Designing a nanobody against the acidic helices of an HPt domain

The helical site on this HPt domain-containing protein from Desulfobacterales posed a problem of mixed chemistry. It was crowded with carboxylates, including D28, E36, D39, E43, E44 and E47, yet also offered nonpolar side chains such as L33, M37, M40 and L78. Carboxylates are costly to take out of water unless they find polar partners, whereas hydrocarbon surfaces benefit from being covered, and a binder had to accommodate both at close quarters.

The target sequence was: MKDAIYGRKMMADISMLDMEIIQETLDDGGPELLEEMKDMLDEEYAEQIESLKQAAEQSDSATISEIAHKFKGECVSLGFTALSEKCEEIEIKGKNNDLSDIGSLLGQMKNIYEQSISEIKDFVSAA

The starting nanobody was: DVQLQESGGGLVQAGGSLRLSCAASGSVDDFAMLGWWRQAPGKEREFVARITFNRKPKLADSVKGRFTISIDSAENTLALQMNRLKPEDTAVYYCFAFNGRAYWGQGTQVTVSS

Structure prediction before any mutation:
Amino acid sequence: MKDAIYGRKMMADISMLDMEIIQETLDDGGPELLEEMKDMLDEEYAEQIESLKQAAEQSDSATISEIAHKFKGECVSLGFTALSEKCEEIEIKGKNNDLSDIGSLLGQMKNIYEQSISEIKDFVSAA
Amino acid sequence: DVQLQESGGGLVQAGGSLRLSCAASGSVDDFAMLGWWRQAPGKEREFVARITFNRKPKLADSVKGRFTISIDSAENTLALQMNRLKPEDTAVYYCFAFNGRAYWGQGTQVTVSS
Repeated sequence: MKDAIYGRKMMADISMLDMEIIQETLDDGGPELLEEMKDMLDEEYAEQIESLKQAAEQSDSATISEIAHKFKGECVSLGFTALSEKCEEIEIKGKNNDLSDIGSLLGQMKNIYEQSISEIKDFVSAA
Repeated sequence: DVQLQESGGGLVQAGGSLRLSCAASGSVDDFAMLGWWRQAPGKEREFVARITFNRKPKLADSVKGRFTISIDSAENTLALQMNRLKPEDTAVYYCFAFNGRAYWGQGTQVTVSS
């Protein structure tokens, strides 16, 4: 495996980002385009996490599902694979009216978000 | 598969205004990001403005307060209103769209004379 030389990096890449999308972004618009994508996601995450917290506080499972569904689509388009998978999990919980673990899931989403941003910064620096 | 076509470029005096338009062959509502980039002679392409699918705009600091980006879903176009133009704004302006892959227009020339 070509990536076995960098095995720890390959595991991080598999778990957080769609590297085909990230690499295409770098190839087409360089680090500046990837930085603008990161900034857009930062803005969206700040809004979505606040809205999810408010809906969870009100036990509004339908709104949780709607917010998670929307944010999932953005993450897929931008290549934030791990974040999109967490959004899907939250969306399903909202659809099933199962909010028992919602606080834990939102905490996991925050951790995945932070790791994803860190990986983007590493790719921008290496470019 | 997606085609972007800019229009509205031209020659204008400093202090003047221009409105760029970008027609898309796909729906503007299907992109995560739409925007404008520019490239002056001998320089790297640089960010000018972007707008997201939720219509939230961002402008580069050099054009903030002078340029406005907007989407017209009914006309399926992206627009850039450029006011109080400066000679430093002289560049080829490119329409840009992103949905997991980047798409670029052919560019339109904007020339601001002093």

Residues are numbered sequentially along each chain, not by an antibody convention. All structures and binding effects here were computed, and only experiments could confirm them. Each mutant carried one replacement in the binder and was compared with the baseline, meaning the best design up to that point.

The model output for N54S was essentially unaltered binding. In CDR2, N54 had hydrogen-bonded to the target's E44, and serine kept that bond. The binder's T52 also bonded to E44, while its R50 lost a salt bridge to the target's E36. Either small polar side chain apparently served at 54, and the baseline stayed as it was.

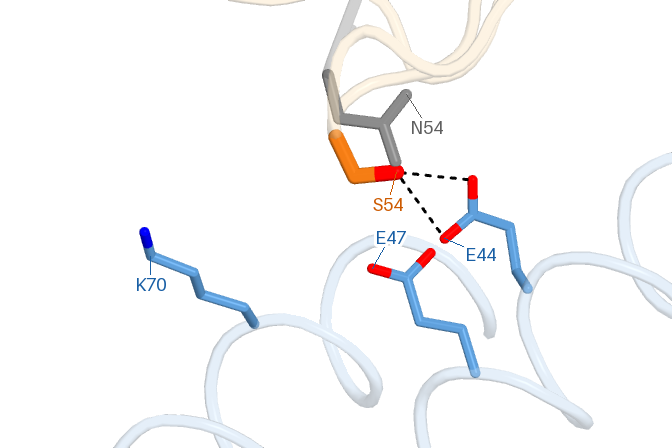
N54S beside target E44, E47 and K70, with the old side chain in gray, the new one in orange and target residues in blue. Only one of the repeated predictions is pictured each time, with dashes for its possible hydrogen bonds; the discussion ignores those that don't recur across predictions.

In summary, F53M was predicted to be a neutral change. The CDR2 phenylalanine had rested against the target's K70 and E74, and methionine retained only E74. The contact between the ring and the lysine therefore seemed to contribute little, though there was no gain to justify dropping it.

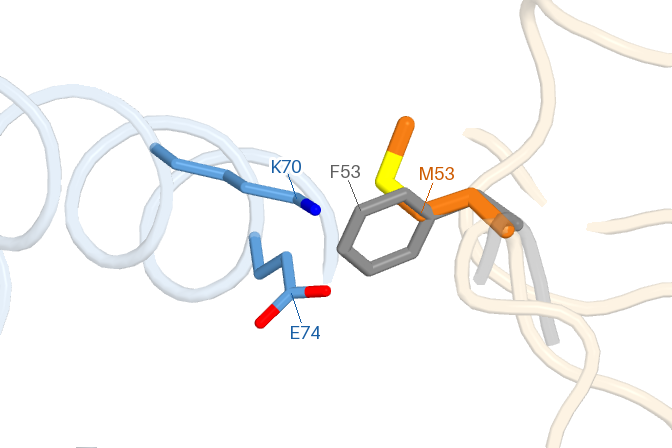
F53M with target K70 and E74.

Consider M33R, which was predicted to worsen binding greatly. M33, in CDR1, had nestled against the target's M37 and M40. With arginine the complex could not be modelled reliably, so there were no new contacts to interpret. A positive charge might look attractive against an acidic protein, but this one probably landed on a nonpolar patch where it could not be compensated.

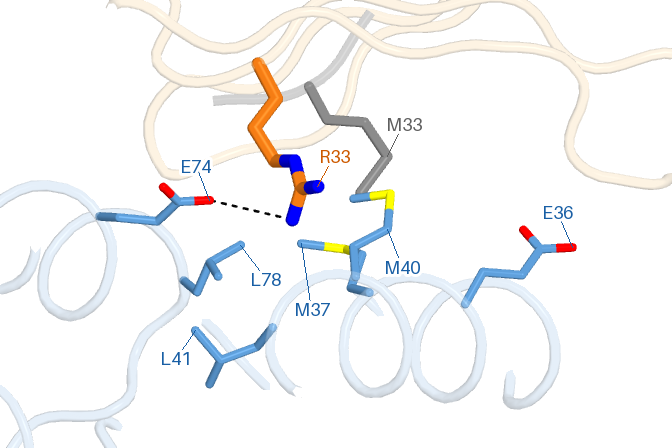
M33R among target E36, M37, M40, L41, E74 and L78.

All told, the F96M mutant was expected to bind about as well as the baseline. At the base of CDR3, methionine covered the target's L33 just as phenylalanine had. Nearby, the binder's N99 gained a hydrogen bond to target S77 and its W104 gained one to the backbone of target D28, while its A102 slipped off D28. An aromatic ring was apparently optional, but F96 stayed.

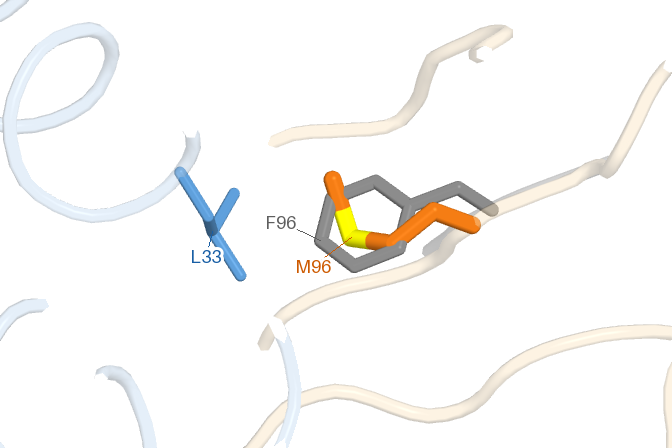
F96M next to target L33.

The F98L mutant was predicted to bind on par with the baseline. Leucine preserved this CDR3 position's contacts with the target's M37 and L78, and the binder's A32 also reached L78. A somewhat smaller hydrophobic residue seemed sufficient, although it offered no advantage and was not kept.

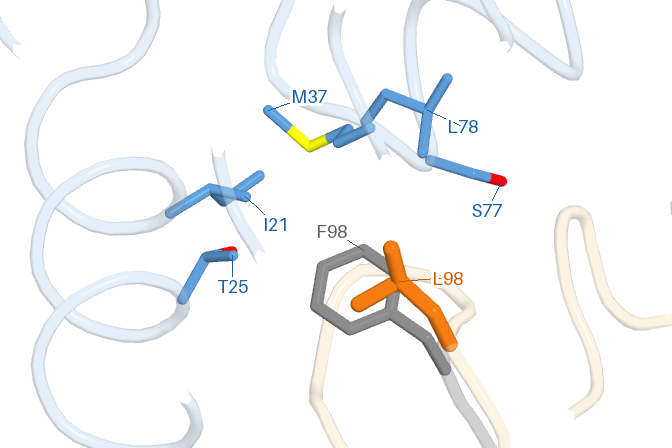
F98L with target I21, T25, M37, S77 and L78.

For F96G, the model indicated impaired binding. Without a side chain, position 96 lost its hold on the target's L33. The binder's F98 picked up L33 but let go of L78, and framework W37 lost contact with target E32. Removing the ring probably left a gap that its neighbor could not fill without cost, and glycine may also have loosened the backbone.

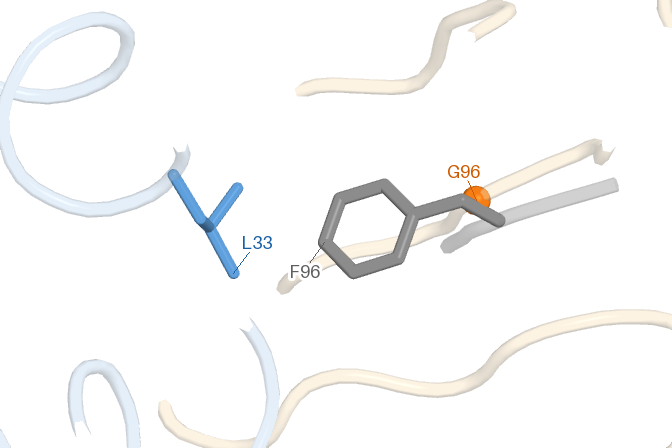
F96G near target L33.

F98T amounted to a predicted setback. Where phenylalanine had lain against the target's M37 and L78, threonine yielded no trustworthy bound arrangement. Given that leucine had been tolerated, threonine was likely too short and too polar to cover this patch.

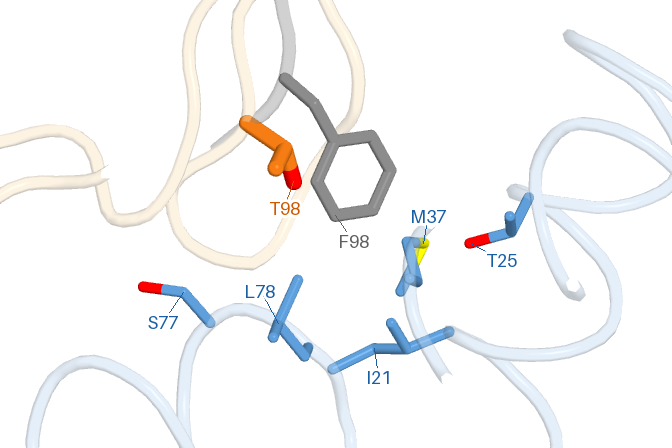
F98T with target I21, T25, M37, S77 and L78.

Next came T52S, which was predicted to improve binding greatly. In CDR2, threonine had touched the target's M40, and serine kept that contact while adding a hydrogen bond to E44. Elsewhere, the binder's A32 met target L78, its F98 reached T25, and its R45 bonded to the backbone of D28. Losing a methyl group may have let the hydroxyl and the surrounding interface settle more comfortably. The E44 bond alone was an incomplete explanation, since T52 had formed one in the N54S mutant with no net benefit. This design became the baseline.

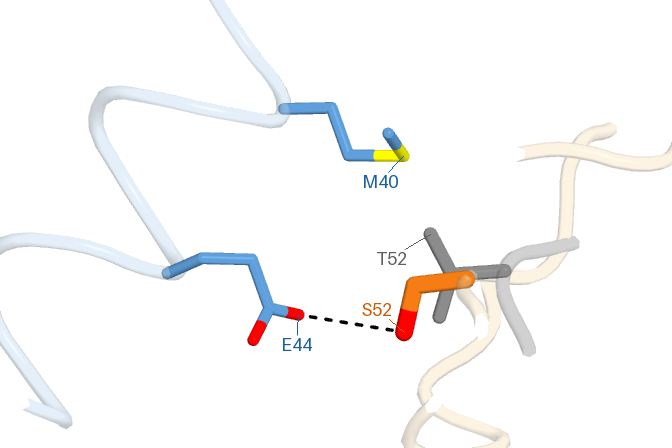
T52S beside target M40 and E44.

Overall, the R50Y mutant was computed to bind far more weakly. R50, in CDR2, had formed salt bridges with the target's E36 and E43 while lying against M40. Tyrosine touched E36 and M40 and bonded to the E36 backbone, but could not pair with either charge. The binder's S52 also lost its bond to E44. Leaving clustered carboxylates without their positive partner was the likely cost.

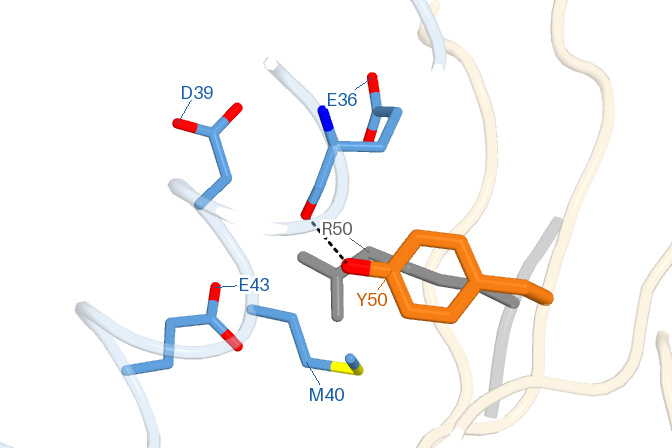
R50Y with target E36, D39, M40 and E43.

The F98W mutant was predicted to show much weaker binding than the baseline. By this stage F98 spanned the target's I21, T25, M37 and L78. Tryptophan gained a hydrogen bond to the S77 backbone but gave up L78, as did the binder's A32. The bonds from binder R45 to target D28 and from binder N99 to target S77 also disappeared. The larger ring system probably did not fit without displacing its neighbors.

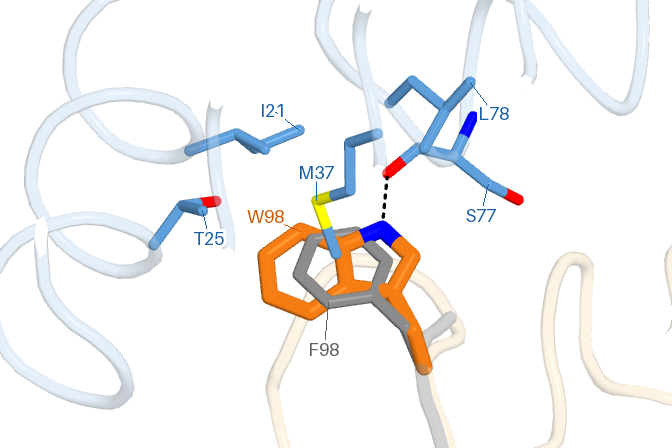
F98W with target I21, T25, M37, S77 and L78.

The model output for K56N was improved binding. The CDR2 lysine had made a salt bridge with the target's E47, whereas asparagine hydrogen-bonded to both E44 and E47. A short amide may have linked these glutamates at less cost in flexibility and desolvation than a long, charged chain. K56N joined T52S in the baseline.

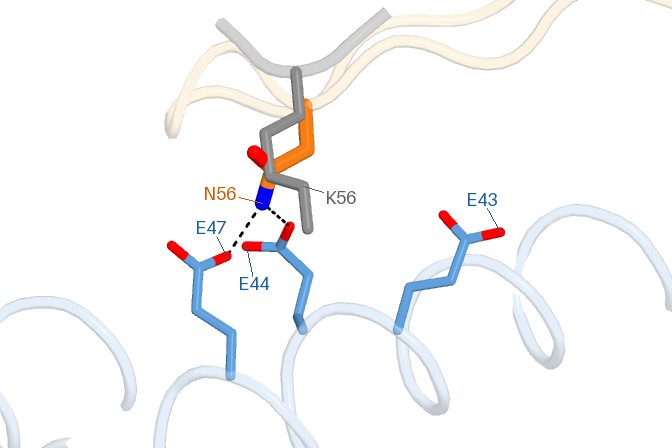
K56N beside target E43, E44 and E47.

In summary, G100Y was a predicted improvement. The CDR3 glycine had offered only a backbone-to-backbone hydrogen bond with the target's S77. Tyrosine retained it and laid its ring against V76 and S77, although the binder's N99 lost its own bond to S77. Covering extra surface while preserving the backbone pairing plausibly explained the gain, and Y100 was carried forward.

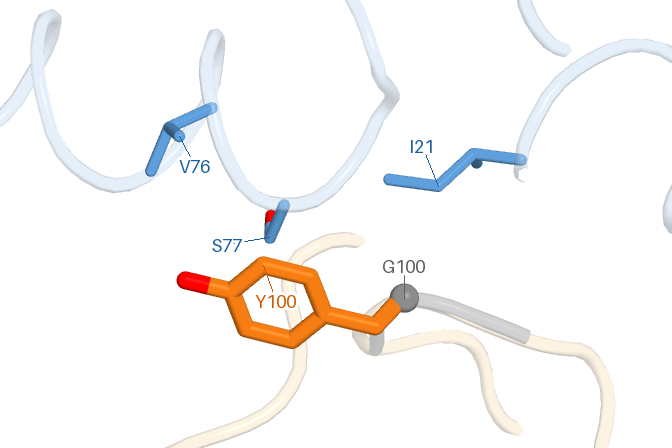
G100Y with target I21, V76 and S77.

Consider F98L on this updated baseline, where it was predicted to leave binding about the same. Leucine held the target's T25, M37 and L78 but not I21, which the binder's Y100 now touched instead. That sharing of the surface may have offset the smaller side chain. F98 was retained.

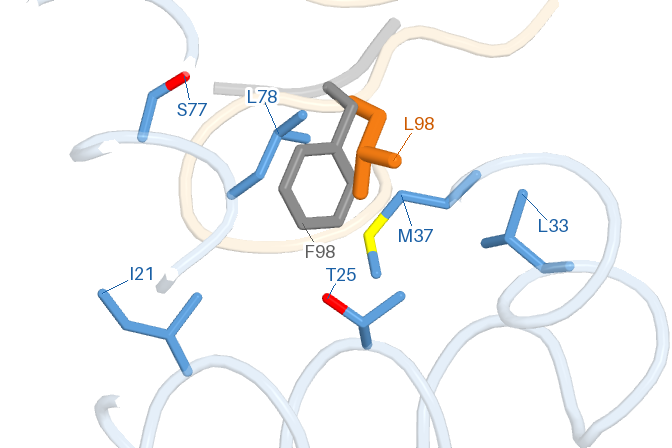
F98L with target I21, T25, L33, M37, S77 and L78.

All told, the F96Y mutant was expected to bind more weakly. Tyrosine still leaned on the target's L33, and the only contact lost was between binder W37 and target E36, so the contacts did not really explain the decline. Perhaps the added hydroxyl was poorly accommodated in nonpolar surroundings. The baseline kept phenylalanine.

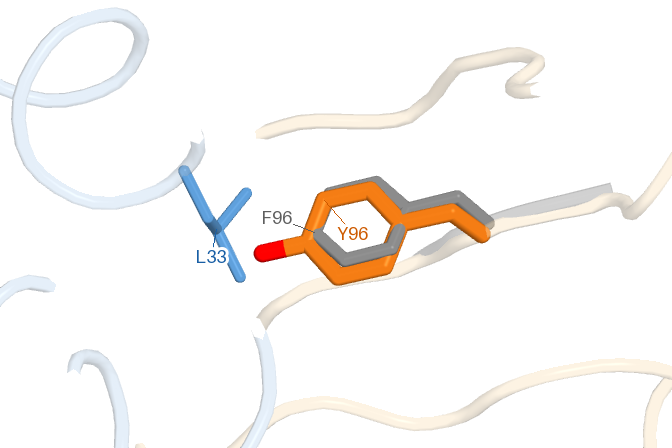
F96Y next to target L33.

The Y100F mutant was expected to match the baseline in binding. Phenylalanine reproduced both the packing against the target's V76 and S77 and the backbone bond to S77. This suggested that the ring mattered here and the hydroxyl was dispensable. Tyrosine stayed in place.

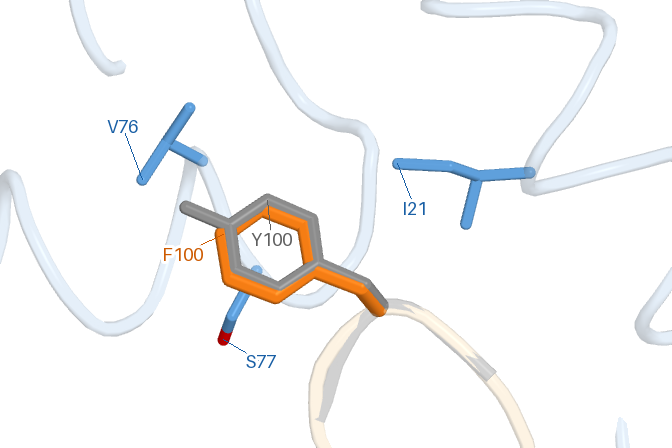
Y100F with target I21, V76 and S77.

The best design overall combined T52S, K56N and G100Y. It had a confidently modelled interface and was predicted to bind far better than the starting nanobody.

Its sequence was: DVQLQESGGGLVQAGGSLRLSCAASGSVDDFAMLGWWRQAPGKEREFVARISFNRNPKLADSVKGRFTISIDSAENTLALQMNRLKPEDTAVYYCFAFNYRAYWGQGTQVTVSS

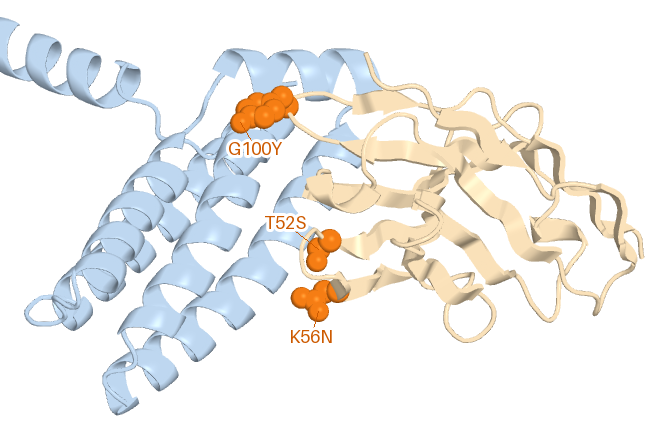
The whole final complex, with the target in pale blue, the binder in pale orange and side chains that differ from the start as orange spheres.

On the nonpolar part of the site, the predictions favored hydrophobic side chains of the right size. That meant methionine at binder position 33 against target M37 and M40, phenylalanine or methionine at 96 over L33, and phenylalanine or leucine at 98 against M37 and L78. An aromatic ring at 100 usefully covered target V76 and S77 while keeping the backbone hydrogen bond. The predictions argued against arginine at 33, glycine or tyrosine at 96, and threonine or tryptophan at 98.

On the acidic part, they favored keeping arginine at binder position 50, facing target E36 and E43, and avoiding tyrosine there. Binder K58 also paired with target E36 and D39, though its importance was never tested. Around target E44 and E47, the preference was for compact, neutral hydrogen-bond donors: serine at 52, asparagine or serine at 54, and asparagine at 56. Despite the target's acidity, positive charge was favored only in particular places, with small polar groups or well-fitted hydrophobic ones preferred elsewhere.